The target was the ribonuclease P protein component from a Clostridiales bacterium.

Target sequence: MKKTVSLCDNRRFLILYRKGRKTAASSFVLYIKPNGLSVNRLGITVGKKAVGNAVKRNRAKRVIREAYRLCEPHIKTGYDFVIASRGKTPYMKSFFVRDELSAAFEKEKIFLNS

Starting binder sequence, the first baseline: NPLEPPTPEDEEIVEEVQEAYRRKLGRPVSPEIVQRGMDLVQPFIMGPFSEEDVREALEAQGLPDVSAEQVYHALRTMRDLYVGDQ

The predicted pose of the binder on its target:
Amino acid sequence: MKKTVSLCDNRRFLILYRKGRKTAASSFVLYIKPNGLSVNRLGITVGKKAVGNAVKRNRAKRVIREAYRLCEPHIKTGYDFVIASRGKTPYMKSFFVRDELSAAFEKEKIFLNS
Amino acid sequence: NPLEPPTPEDEEIVEEVQEAYRRKLGRPVSPEIVQRGMDLVQPFIMGPFSEEDVREALEAQGLPDVSAEQVYHALRTMRDLYVGDQ
């Protein structure tokens, strides 16, 4: 991804939960906060007991990362994002998760021409 | 080497969690316990977890003497404050 780096620090996730804007969808919850940088930062949370085995957890991450990758060229920079998987995410079609993420970014005015 | 010192925002989170923990449980919690919860937040806070899950995680970090019960409740308090029911 050209405009996005990973959000790795657990305390940064907690800051997003504490102060970020929240948008819930059927396949995820999205948290958004301005970061003051020239890049976006993306964290993906998949709860251990909410999503079955490691294969399912890895699929949930891949589906969410692919959905984000497809949106990235069209969104603003300077934001931290946390996308929290729901238990059904690994079982959902990737186009459905992408469509929900795109709608969430539109609703939150993250698209460049929104 | 010691860990980086907490930022002012980290200290605010610890104070907020301590206050909410005390109100909910009727007893105080140390800053150190809250900090242990903050270190575990990513795997637990967005889905179901048990005190035993917390105990296993603390043991894996080489911290078997840290109260899993207190860390569990600190994590529950963080979820209640910042995430809510999903």

Every structure and every ranking described here was computed by a model, and no experiment has yet tested any of them.

The first variant carried the mutation D10Y, in the binder's helix 1, and it ranked lower than the baseline. D10 had rested against the target's R11 and formed a salt bridge with it. Y10 could not be placed with confidence. A likely reason is charge: tyrosine is neutral and cannot replace the salt bridge. The baseline kept D10.

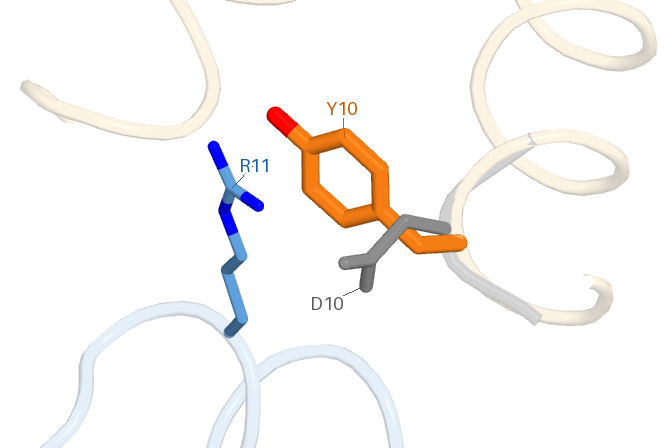
D10Y laid onto the earlier design's pose, with the old side chain in gray, the new one in orange and the target's R11 in blue. Here and below, any dashes link polar atoms that lie close in one sampled model; the description keeps to bonds found in a majority of the models.

The mutation Q42I, in a binder loop, ranked higher and became the baseline. Q42 had touched only the target's F13. I42 packed against C8, N10 and F13 of the target, and its backbone hydrogen-bonded to N10. Neighboring V41 also gained a backbone hydrogen bond to N10 and a contact with Y17. The gain probably reflects a nonpolar side chain suiting the surface around F13 better than a polar one.

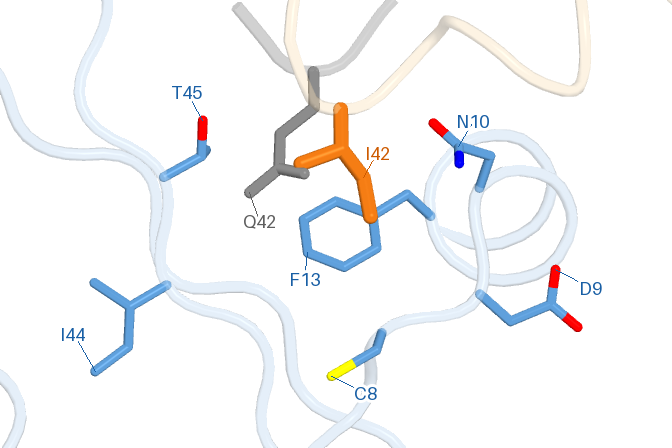
Q42I in close-up, with the target's C8, D9, N10, F13, I44 and T45.

At the same loop position, I42L ranked lower. The contacts that I42 made with the target's C8, N10 and F13 were not confidently reproduced by L42. Leucine and isoleucine are equally large and similarly nonpolar, so the difference may lie in shape, since isoleucine branches nearer the backbone. I42 stayed.

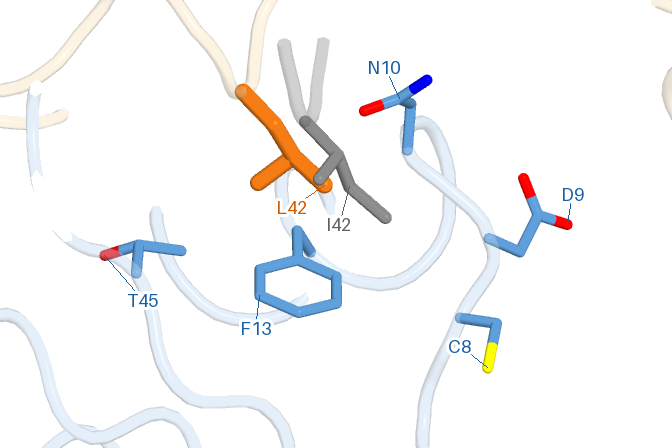
I42L in close-up, with the target's C8, D9, N10, F13 and T45.

One residue further along the loop, P43Y ranked far lower. P43 had made only slight contact with the target's N10, so there was little interaction to lose, and the old contacts do not explain the size of the drop. Tyrosine is much bulkier than proline and may not have fitted, but with Y43 not reliably placed, that remains a guess. P43 was retained.

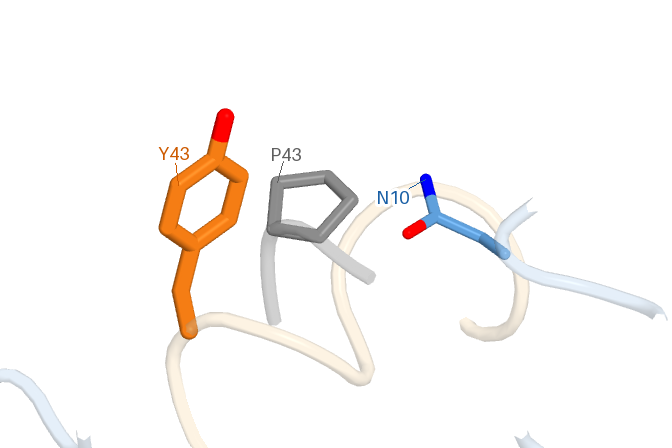
P43Y in close-up, with the target's N10.

Back in helix 1, the variant with E12Y also ranked far lower than the baseline. E12 had formed a salt bridge with the target's R18, and no dependable position was found for Y12. As with tyrosine at position 10, the probable cost was the loss of a negative charge facing an arginine. The baseline was unchanged.

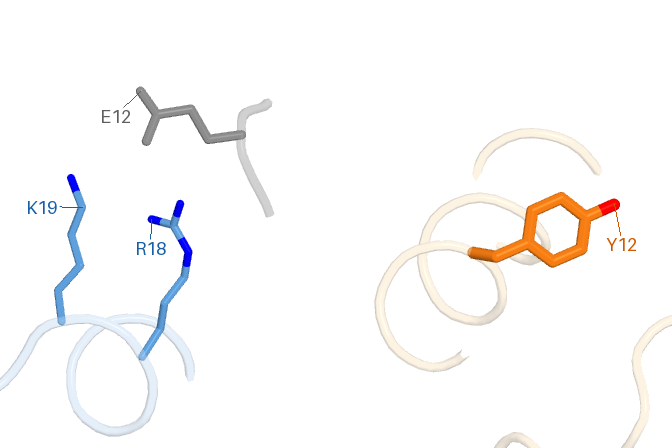
E12Y laid onto the earlier design's pose, with the target's R18 and K19.

M46E, in the loop after helix 2, ranked lower. M46 had packed against the target's Y17, an aromatic residue. E46 had no well-defined placement, perhaps because a charged side chain is a poor substitute for a nonpolar one against an aromatic ring. M46 was kept.

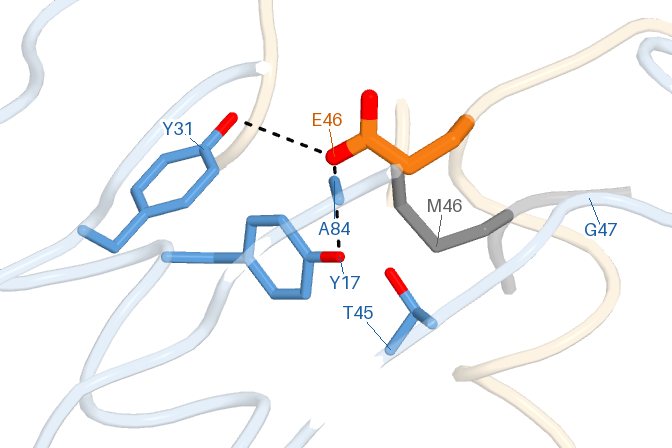
M46E in close-up, with the target's Y17, Y31, T45, G47 and A84.

A variant with four mutations, E12R, D39Q, I42E and D85E, ranked far lower. In the baseline, E12 paired with the target's R18, D39 formed a salt bridge with R11 and a backbone hydrogen bond to N10, and I42 packed on C8, N10 and F13. D85 had no steady contact. None of the new side chains was placed with confidence. R12 would set like charge against R18, and E42 would put a charge where a nonpolar group had packed, but the four effects cannot be separated. All four mutations were dropped.

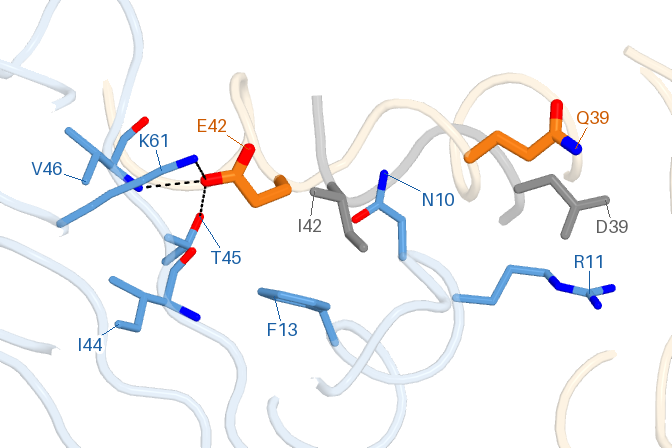
I42E and D39Q in close-up, with the target's N10, R11, F13, I44, T45, V46 and K61.

Another group, E9W, E12K, Q35R and P48E, ranked far lower as well. E9 had packed on the target's I15 and formed a salt bridge with K19, E12 had paired with R18, Q35 had lightly touched R11, and P48 had packed on K49. The replacements had no reliable positions. Three of the four made the binder less negative or more positive near basic target residues, a plausible cause, though no single mutation can be blamed. The baseline stood.

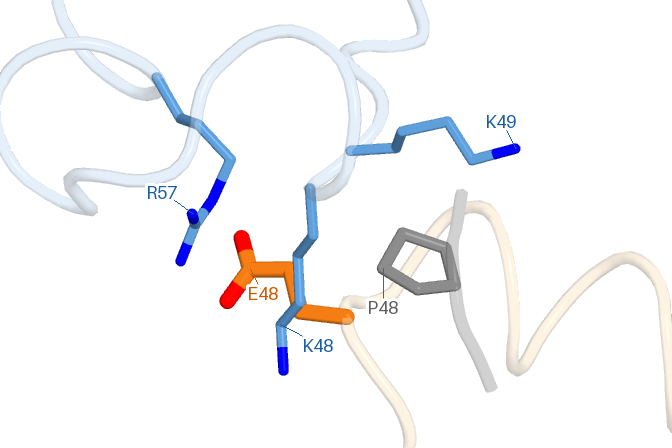
P48E laid onto the earlier design's pose, with the target's K48, K49 and R57.

The variant combining D10E, I13V, Q35D and V83F ranked far lower. D10 had a salt bridge with the target's R11, I13 packed on L14 and R18, Q35 grazed R11, and V83, in helix 4, packed on Y17. The changes were modest in character, with acid for acid and nonpolar for nonpolar at three positions, yet no new side chain was confidently placed. The contacts do not show which mutation did the harm. None was carried forward.

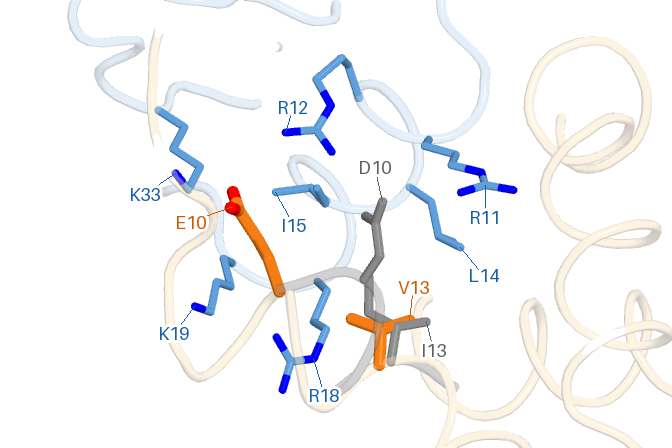
I13V and D10E laid onto the earlier design's pose, with the target's R11, R12, L14, I15, R18, K19 and K33.

P5Y, Q35L, M38T and V41N, tested together, ranked far lower. P5 had no steady contact and Q35 only a light one with the target's R11. M38, in helix 2, had packed on R11 and L14, while V41 had packed on N10, L14 and Y17 and hydrogen-bonded to N10 through its backbone. The new residues were not dependably positioned. T38 and N41 are more polar than the residues they replaced, which may have weakened the predicted packing near L14, but the blame remains shared. The baseline was not replaced.

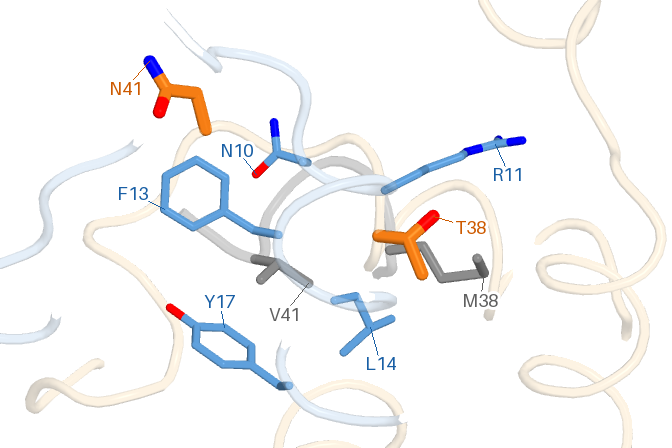
M38T and V41N laid onto the earlier design's pose, with the target's N10, R11, F13, L14 and Y17.

On its own, D10E ranked far higher and became the baseline. D10 had formed a salt bridge with the target's R11. E10 kept that bridge and also packed against R11, as did nearby Q35. Glutamate has the same charge as aspartate but a longer side chain, and that extra reach may be what helped. The result also suggests that the earlier group containing D10E was held back by its other mutations or by their combination.

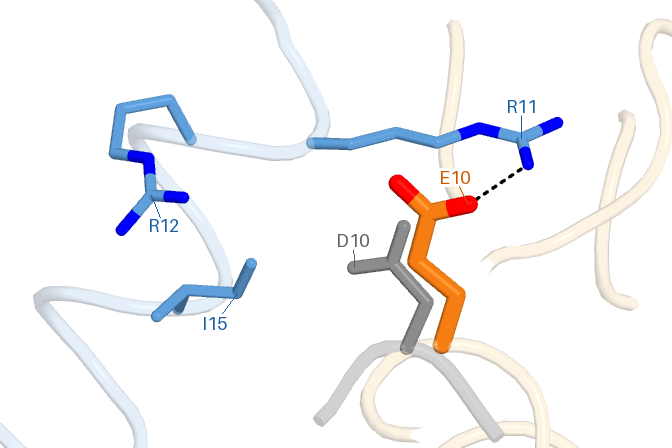
D10E in close-up, with the target's R11, R12 and I15.

The variant with E10R, E16Q, M38H and V83A ranked far lower. E10 had packed on and paired with the target's R11, E16 had formed a salt bridge with R18, M38 had packed on R11 and L14, and V83 on Y17. None of the four replacements had a trustworthy placement. R10 would face R11 with like charge and Q16 would give up its charge opposite R18, both plausible contributors, though neither was isolated. All four baseline residues stayed.

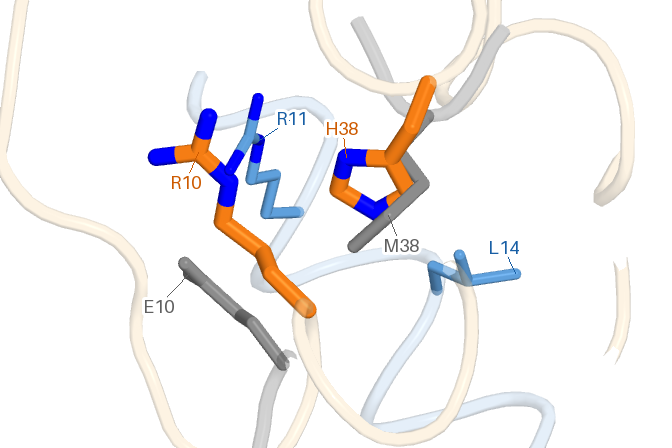
M38H and E10R laid onto the earlier design's pose, with the target's R11 and L14.

Q35A, in helix 2, ranked about level with the baseline. Q35 had packed on the target's R11, whereas the smaller A35 made only marginal contact with it. That packing therefore seems to have contributed little to the ranking. Q35 remained in the baseline.

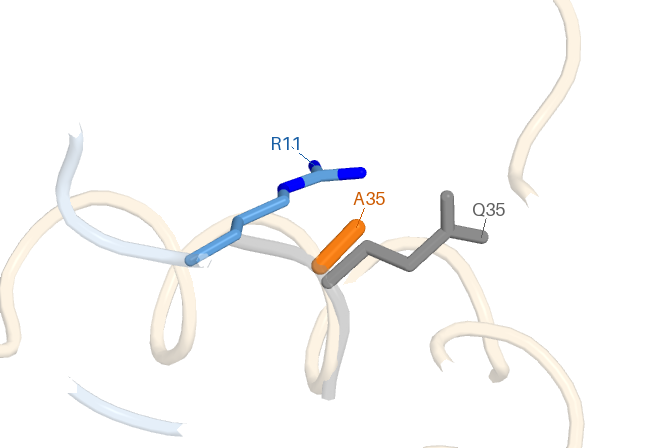
Q35A in close-up, with the target's R11.

E16R, in helix 1, ranked far lower. E16 had formed a salt bridge with the target's R18, and R16 was not placed with confidence. Here the charge reversal stood alone, and repulsion between two arginines is the likely explanation. E16 was retained.

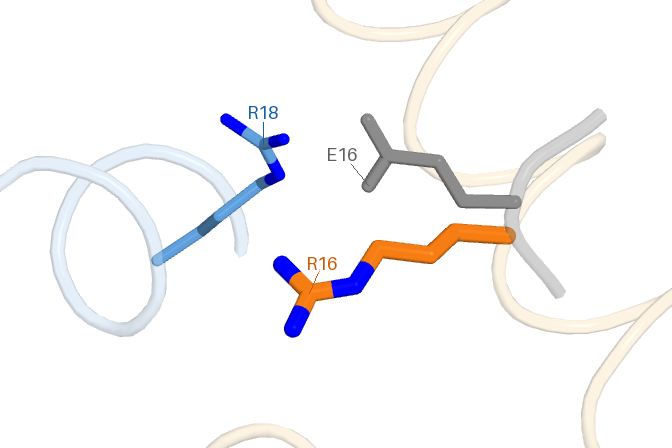
E16R in close-up, with the target's R18.

M46N left the ranking about the same. M46 had packed on the target's Y17, Y31 and A84. N46 touched only Y17, but added a hydrogen bond to it, which may have offset the lost packing. Unlike E46, N46 is polar without being charged. The baseline kept M46.

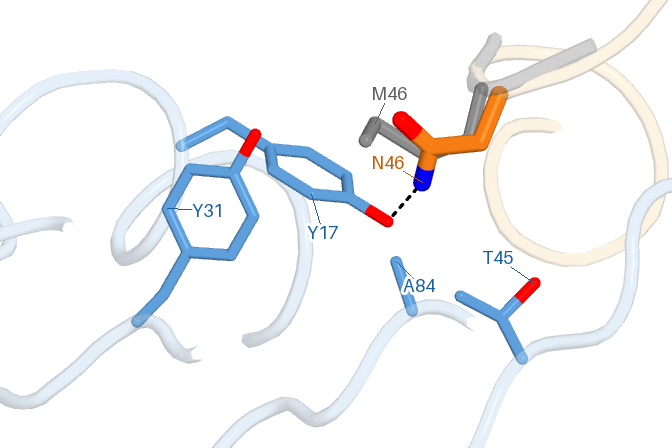
M46N in close-up, with the target's Y17, Y31, T45 and A84.

A variant joining E4R, M46N, G47D and V83L ranked higher and became the baseline. E4 had barely met the target's R11. R4 packed on R11 despite their like charges, and formed a salt bridge with D9. N46 exchanged the packing of M46 for a hydrogen bond to Y17. The binder's G47 had no steady contact, while D47 packed on the target's G47, K48 and K49 and hydrogen-bonded to the backbone of K48 and K49. L83 packed on Y17, as V83 had. The new contacts of R4 and D47 are plausible sources of the gain, but the mutations were not separated.

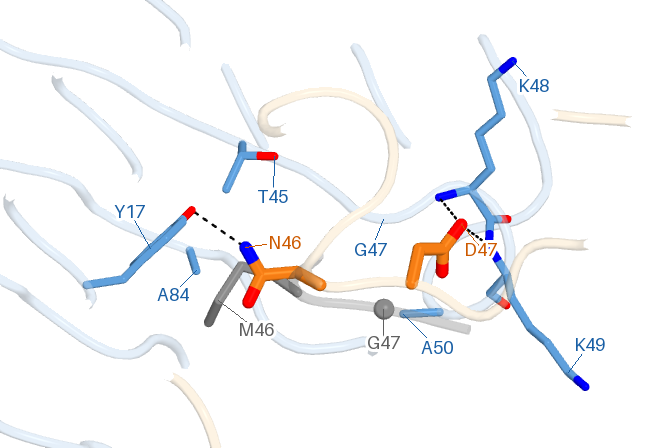
M46N and G47D in close-up, with the target's Y17, T45, G47, K48, K49, A50 and A84.

Q35E, L40F, M78Q and Q86I together ranked far lower. Q35 had packed on the target's R11, L40 had brushed N10, M78 had packed on L14, and Q86 had hydrogen-bonded to Y31. No replacement was securely positioned. Q78 is more polar beside L14, and I86 has no side chain able to hydrogen-bond to Y31. Either could have hurt, but the group does not say which did. The mutations were set aside.

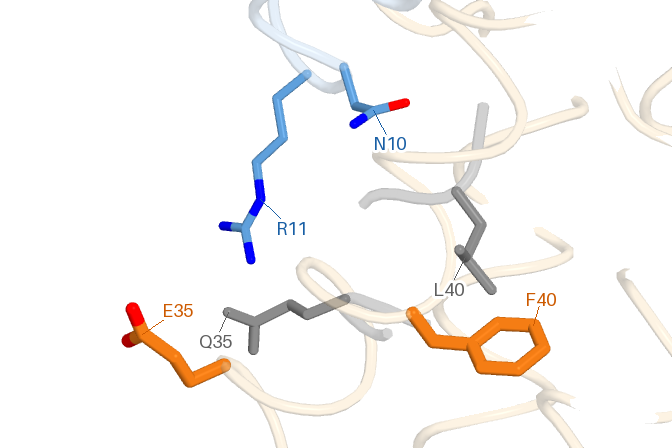
Q35E and L40F laid onto the earlier design's pose, with the target's N10 and R11.

L40G, in helix 2, ranked far lower. Both L40 and G40 made only slight contact with the target's N10, so the direct contact does not explain the result. The whole pose shifted, however. E9 gained a salt bridge with K19, and the binder's F44 packed on N10 and F13, but V41 lost its backbone hydrogen bond to N10 and its packing on L14 and Y17. Those losses may have outweighed the gains. The baseline kept L40.

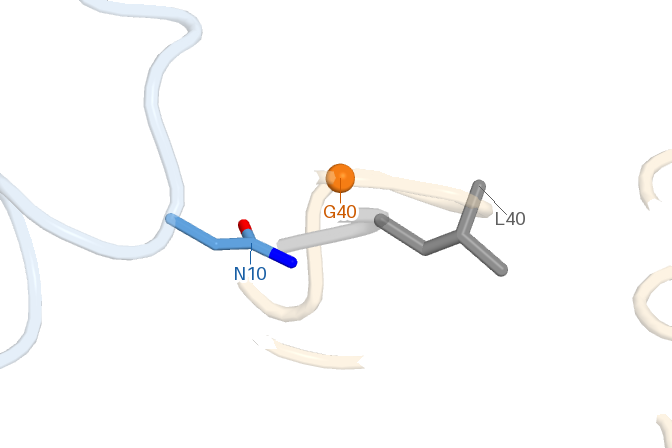
L40G in close-up, with the old binder laid onto the new pose and the target's N10.

The best design overall was therefore the one carrying Q42I, D10E, E4R, M46N, G47D and V83L. It ranked far higher than the starting design, and its interface was predicted with confidence.

Final binder sequence: NPLRPPTPEEEEIVEEVQEAYRRKLGRPVSPEIVQRGMDLVIPFINDPFSEEDVREALEAQGLPDVSAEQVYHALRTMRDLYLGDQ

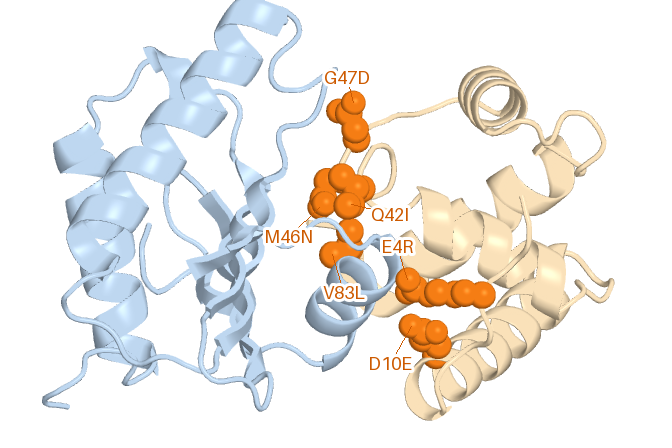
The whole final complex, with the target in pale blue, the binder in pale orange and the side chains that differ from the start as orange spheres.

For this target, the predictions favor a binder whose helix 1 presents acids to a basic surface. Glutamate at position 10 meets R11, and glutamates at 12 and 16 meet R18. Tyrosine at 10 or 12 and arginine at 16 each ranked lower alone, so losing or reversing these charges is best avoided. At position 42, isoleucine was preferred to both glutamine and leucine beside C8, N10 and F13.

M38 and V41 supply nonpolar contacts around L14. Keeping them nonpolar is sensible, but their replacements were tested only in groups. Position 35 tolerated alanine, and position 46 accepted methionine or asparagine but not glutamate. Tyrosine at 43 and glycine at 40 are to be avoided, although the direct contacts do not explain why.

R4, D47 and L83 deserve keeping as a set with N46. D47 offers an acid to the stretch around K48 and K49, and R4 reaches D9, but how much each contributes is unresolved. Asparagine at 46 made no clear difference alone, so the set's predicted advantage probably depends on at least one of its partners.